# An antibody against the Pam3 gp18 domain, swap by swap

The target was a Pseudomonadota protein containing a cyanophage baseplate Pam3 plug gp18 domain. Its site brought together the two ends of the sequence shown, each contributing a strand, along with nearby loops.

Target sequence: MMIIPLQAVPSQALSVVLGGQNCQINVYQKSTGLFLDLYVNNAPIITAALCLDRVRLVRTTYQGFIGDLAVADTLSTSDPSYEGLGTRFQLLYLESTDL

Starting antibody Fv: VH: QVQLVQSGAEVKKPGSSVKVSCKASGGFFIVFATHWVRQAPGQGLEWIGRIVPVLDKINYNQKFKGRATITADKSTSTAYMELSSLRSEDTAVYYCARTDKYVFGIWNYWGQGTLVTVSS VL: QIQLTQSPSSLSASVGDRVTITCSASSSIRWAYWYQQKPGKAPKAWIYYTDKLMSGVPSRFSGSGSGTDYTLTISSLQPEDFATYYCQQRDSLPFTFGGGTKVEIK

Folding the sequences together gives this model.
Amino acid sequence: MMIIPLQAVPSQALSVVLGGQNCQINVYQKSTGLFLDLYVNNAPIITAALCLDRVRLVRTTYQGFIGDLAVADTLSTSDPSYEGLGTRFQLLYLESTDL
Amino acid sequence: QVQLVQSGAEVKKPGSSVKVSCKASGGFFIVFATHWVRQAPGQGLEWIGRIVPVLDKINYNQKFKGRATITADKSTSTAYMELSSLRSEDTAVYYCARTDKYVFGIWNYWGQGTLVTVSS
Amino acid sequence: QIQLTQSPSSLSASVGDRVTITCSASSSIRWAYWYQQKPGKAPKAWIYYTDKLMSGVPSRFSGSGSGTDYTLTISSLQPEDFATYYCQQRDSLPFTFGGGTKVEIK
């Protein structure tokens, strides 16, 4: 398991190497919740996935992503919002040994 | 900066138990894995297990399952490892190690080690 | 479980020598992780993801490998490099270390 660092802003994009995979991640707040897009080598793995507290975002290895992503509330069981990203709400990369 | 401070050295008789503590400072204790590793005198490193508080997940090396118990107290930012039914071959330095926030799960924070001596 | 075999178990070399330490896995792993340990001290993370140096690690250190075969290389051995070096895998539980390679300066 690894923590992917985020800023407490309404919209952000980042590039990160996860499990040897060149990933692009978009994280953005809408009125209905916090959303995430994941690309590996410029190919979309998931798009517009709703982030809920500790809910796995990819859920299948068939999509060509090794591991999974989840956002976790470190204080309680609330679903994430952008104000708490990087402190209260942490984006986690889950390796096969974490699943 | 993260610092890990372990409990002091212990001398134990065979068949007893030992509980080693690892207090973390300066970090997000709940999100980071705490690993336990031991090193017998003049020997290599052996992974005992880990706890990941945010996931409510504990993993043990099967070699120690049934004898090792790993716990955490979030209110004190302290992890514990208890080893029961001690034998002379359990004599070792016991380390806790914690992952880094930004260096992709690297174990870059280590406690000072706790010597546990098991002798009759 | 994945066993890691380090070779040699110990070596003695002169300052300025090129030193190579090998780590062989019983099955394929994606990454090797390396630790330096000096006597009486906890291990220090040294190399991660096979070839990435931790902050503060001198550039004379390098890592390489893939599949089952991984190496740590010191291009020009220095007196402060006297230590035991361990490789580690984290591809499957239990996480395992190599037996270590003790580097001594002549």

All structures and binding effects described here were predicted by computation, not measured. Antibody residues carry HC (heavy chain) or LC (light chain) and are numbered sequentially along each chain; unprefixed residues belong to the target. Each design was built on and compared with the best one so far, called the template.

## The heavy-chain loops and the terminal strands

The first design carried HC Tyr102His in CDR-H3, where the tyrosine had rested against Pro5. The swap was predicted to be neutral for binding, so the template stayed. Histidine made no steady contact, suggesting that the packing on Pro5 contributed little.

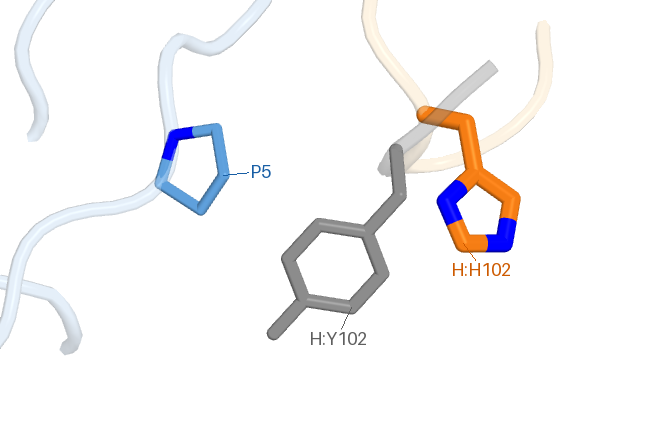
HC Tyr102His beside Pro5, with the old side chain gray, the new one orange and the target blue. Each close-up shows one of several predicted models, with close polar atoms joined by dashes; the description keeps to bonds found in a majority of the models.

In CDR-H2, HC Leu55Phe replaced a leucine touching Met1 and Leu94. The variant's affinity was estimated to be higher than the template's, and it became the new template. Phenylalanine kept both contacts and added Arg54 and Leu92, while CDR-H1 contacts shifted. The broader ring probably covered this largely nonpolar patch more fully.

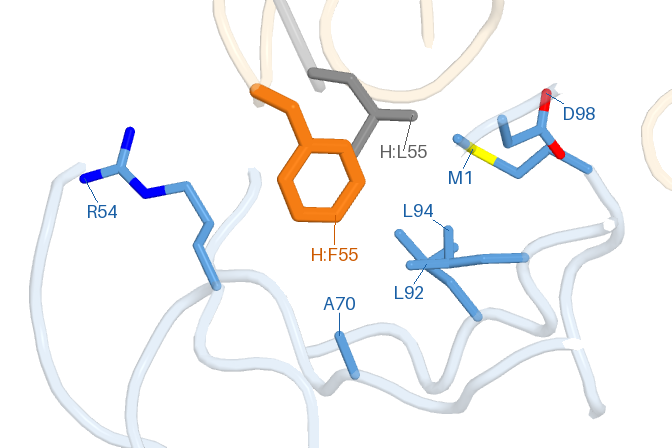
HC Leu55Phe among Met1, Arg54, Leu92 and Leu94.

HC Phe32Met in CDR-H1 and HC Phe104Ala in CDR-H3 removed rings lying against Ile3 and Met2, respectively. The modeled complex suggested much tighter binding, and both swaps were carried forward. The smaller residues kept those partners, while HC Val31 and HC Tyr102 gained contact with Ile3. Less bulk may have let the loops settle against the N-terminal strand, though neither swap could be credited alone.

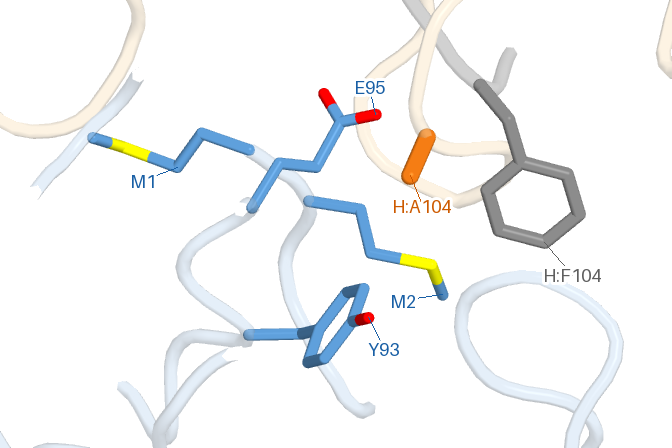
HC Phe104Ala near Met1, Met2, Tyr93 and Glu95.

## Around the C-terminal helix

HC Arg50Asn replaced a CDR-H2 arginine that formed a salt bridge with Asp98 and a hydrogen bond to the Thr97 backbone. Alongside it, HC Asp100Ile changed a CDR-H3 residue that only grazed Met1 and Met2. The computed interaction lost strength against the template. Neither new residue made steady contact. Asparagine, short and uncharged, could not reproduce the arginine's bonds to the helix, a likely cost, although the other swap may have contributed.

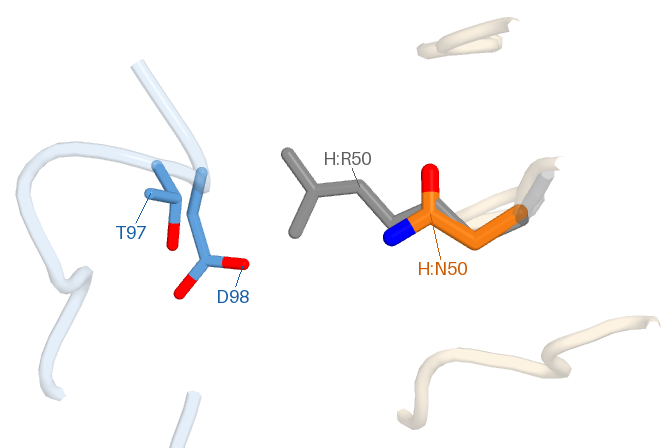
HC Arg50Asn beside Thr97 and Asp98.

The next design paired HC Phe55Gln, at the ring covering Met1, Arg54, Leu92 and Leu94, with HC Gly105His, at a CDR-H3 glycine that brushed Glu95. The complex was predicted to form far less readily. Glutamine retained Met1 and hydrogen-bonded to the Asp98 backbone but lost the remaining packing, while histidine still scarcely reached Glu95. The polar bond apparently could not replace the buried ring, and losing glycine's flexibility may also have hurt.

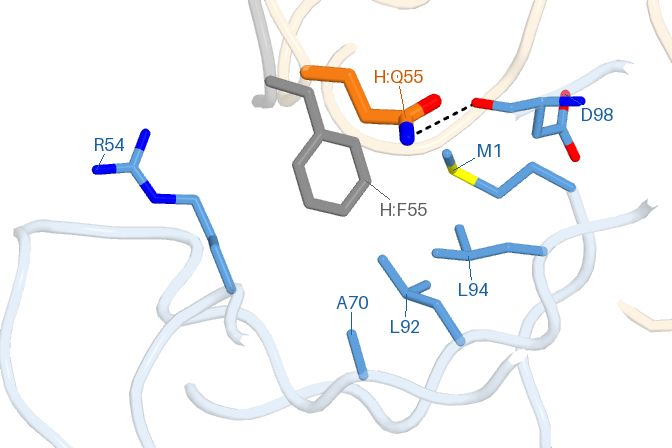
HC Phe55Gln among Met1, Arg54, Leu92, Leu94 and Asp98.

HC Val52Ile lengthened a CDR-H2 side chain touching Met1, while LC Arg90His replaced a CDR-L3 arginine salt-bridged to Glu95. With both in place, the modeled antibody appeared to outbind the template and succeeded it. Isoleucine reached Asp98 as well as Met1, and HC Ala104 gained contact with Met1 as HC Phe55 lost it. Histidine only skimmed Glu95 and Thr97. Better packing may have outweighed the lost salt bridge, but the swaps were not tested separately.

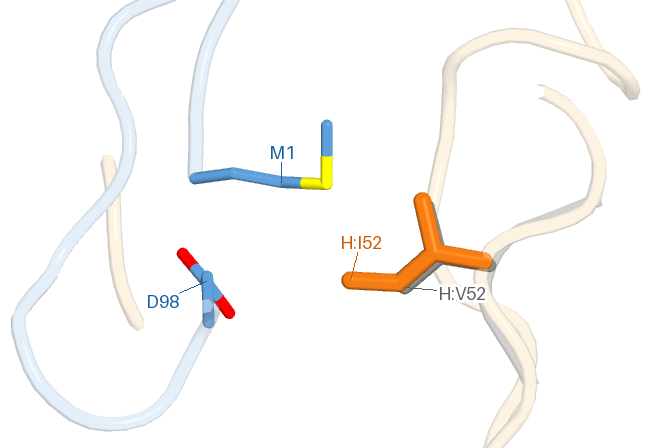
HC Val52Ile beside Met1 and Asp98.

HC Ile52Asn then put a polar side chain where isoleucine had met Met1 and Asp98. The swap was predicted to be unfavorable for binding. Asparagine kept Met1 but lost Asp98, and HC Ala104 slipped off Met1. Because the two side chains are broadly similar in size, this pointed to a preference for nonpolar packing here.

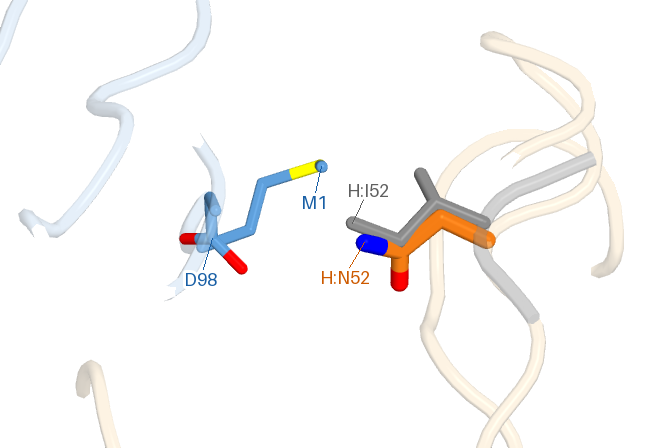
HC Ile52Asn beside Met1 and Asp98.

## The N-terminal strand and neighboring loops

HC Ala33Trp enlarged a CDR-H1 residue that hardly reached Met1, and HC Ala104Phe restored the ring where alanine nestled against Met1, Met2, Tyr93 and Glu95. Affinity was estimated to be lower than the template's. Tryptophan lay against Met1 and Asp98 and hydrogen-bonded to the latter, but HC Ile52 lost Asp98, and phenylalanine gave up Met2 and Tyr93. The added bulk seemed to displace existing contacts.

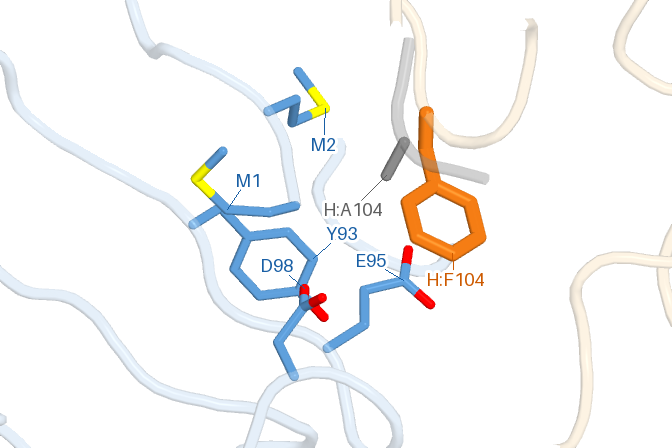
HC Ala104Phe near Met1, Met2, Tyr93 and Glu95.

HC Tyr102Leu and LC Trp31Ser removed two aromatic side chains, the first touching Ile3 and Pro5, the second reaching from CDR-L1 to Gly20. The modeled complex suggested looser binding than the template's. Leucine held only Pro5, and serine found no lasting partner. Glycine leaves its backbone open to a flat ring, so losing the tryptophan plausibly mattered, though either swap could have been responsible.

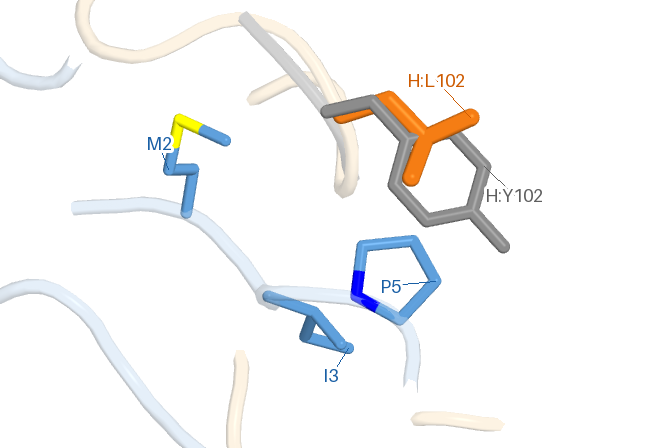
HC Tyr102Leu near Met2, Ile3 and Pro5.

HC Lys101Arg changed a CDR-H3 residue that touched Ile3 and shared a backbone-to-backbone hydrogen bond with it. It came with HC Tyr102His, at the ring on Ile3 and Pro5. The computed interaction roughly kept the strength of the template, which was retained. Arginine preserved lysine's contacts, as suits a bond made through the backbone. Histidine merely brushed Met2, again suggesting that the tyrosine was replaceable.

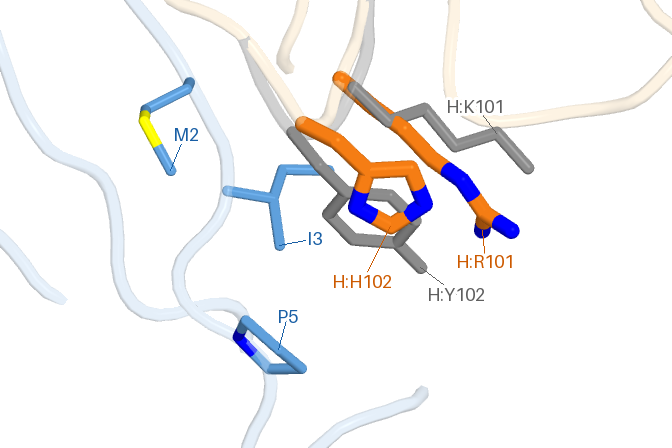
HC Lys101Arg and HC Tyr102His along Met2, Ile3 and Pro5.

Another design combined HC Tyr102His with HC Val103Ile, at the neighboring valine that grazed Met2. The complex was expected to form about as readily, leaving the template unchanged. This time histidine touched Pro5 and hydrogen-bonded to the Ile3 backbone, perhaps offsetting the tyrosine's lost packing. Isoleucine remained at the fringe of Met1 and Met2.

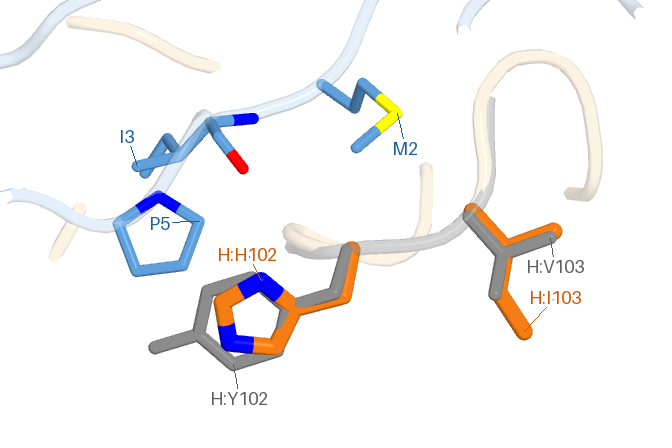
HC Tyr102His and HC Val103Ile along Met2, Ile3 and Pro5.

## The C-terminal tip

In CDR-H2, HC Lys57Leu replaced a lysine hydrogen-bonded to the Leu99 backbone. With this swap, the modeled antibody appeared to match the template, and it was not adopted. Leucine leaned on Asp98 instead, apparently trading one modest contact for another.

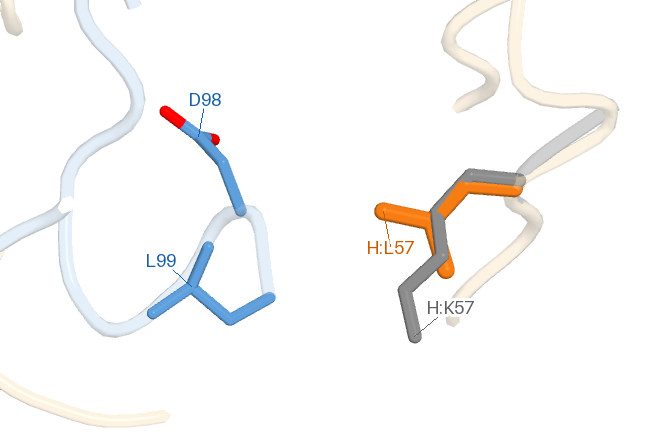
HC Lys57Leu beside Asp98 and Leu99.

## Packing around Met1 and Met2

HC Ala33Leu, at the alanine just within reach of Met1, accompanied HC Tyr102Leu, at the ring on Ile3 and Pro5. The pair was predicted to be unfavorable for binding. HC Leu33 settled against Met1, but HC Ala104 lost that contact, HC Leu102 kept only Pro5, and LC Trp31 left Gly20. As with tryptophan, enlarging HC Ala33 may have disturbed nearby packing, though its effect was never isolated.

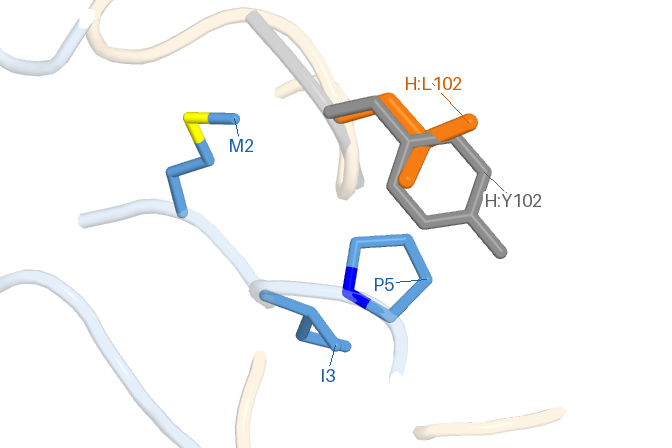
HC Tyr102Leu beside Met2, Ile3 and Pro5.

HC Phe55Asn replaced the ring on Arg54, Leu92 and Leu94, while HC Tyr102Trp enlarged the one on Ile3 and Pro5. Estimated affinity fell far below the template's. Asparagine made only glancing contact with Arg54, and tryptophan held Pro5 alone. The resemblance to the HC Phe55Gln design suggested that uncovering the target's leucines was costly, although both designs carried a second swap.

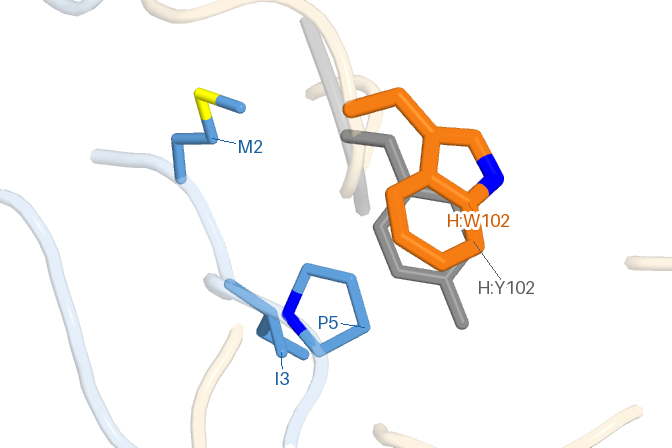
HC Tyr102Trp near Met2, Ile3 and Pro5.

HC Ala104Ile and HC Gly105Leu enlarged adjacent CDR-H3 residues. The alanine had fitted against Met1, Met2, Tyr93 and Glu95, while the glycine lightly touched Met1 and Glu95. The modeled complex suggested much looser binding. Leucine reached Met2 and Glu95, but isoleucine only grazed Met2, HC Lys101 lost its packing on Ile3, and LC Arg30 lost its hydrogen bond to the Gly19 backbone. The loop had probably become too bulky to sit as before.

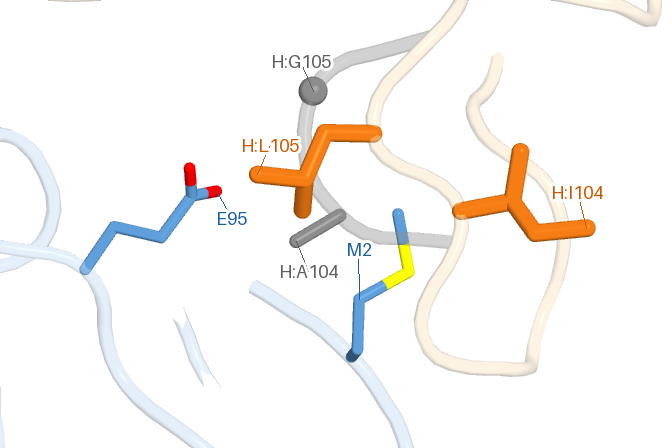
HC Ala104Ile and HC Gly105Leu near Met2 and Glu95, with the old antibody laid onto the new pose.

## The whole interface

The best design overall carried HC Phe32Met, HC Val52Ile, HC Leu55Phe, HC Phe104Ala and LC Arg90His. It was predicted to bind far better than the start, with a confidently modeled interface.

Its sequence: VH: QVQLVQSGAEVKKPGSSVKVSCKASGGFFIVMATHWVRQAPGQGLEWIGRIIPVFDKINYNQKFKGRATITADKSTSTAYMELSSLRSEDTAVYYCARTDKYVAGIWNYWGQGTLVTVSS VL: QIQLTQSPSSLSASVGDRVTITCSASSSIRWAYWYQQKPGKAPKAWIYYTDKLMSGVPSRFSGSGSGTDYTLTISSLQPEDFATYYCQQHDSLPFTFGGGTKVEIK

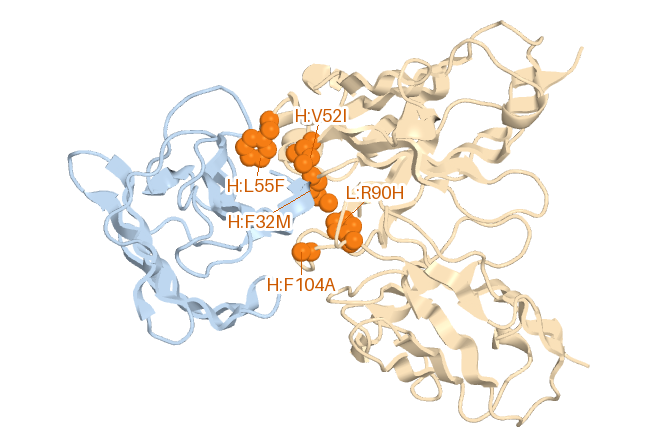
The final complex, with the target pale blue, the antibody pale orange and side chains differing from the start as orange spheres.

The predictions favored nonpolar packing from CDR-H2: an aromatic ring at HC 55 over Arg54, Leu92 and Leu94, and isoleucine at HC 52 against Met1 and Asp98. They also favored compact residues at HC 33, HC 104 and HC 105, and arginine at HC 50 to bond with Thr97 and Asp98, although that evidence came from paired swaps. A backbone bond from HC 101 to Ile3 and light-chain contacts with Gly19, Gly20 and Thr97 rounded out the interface.

Leucine at HC 57, arginine at HC 101, histidine at HC 102 and isoleucine at HC 103 were tolerated without clear gain. The predictions argued against polar amides at HC 52 or HC 55, against giving up HC Arg50 or, less certainly, LC Trp31, and against crowding the target's N-terminus from HC 33 or the tip of CDR-H3.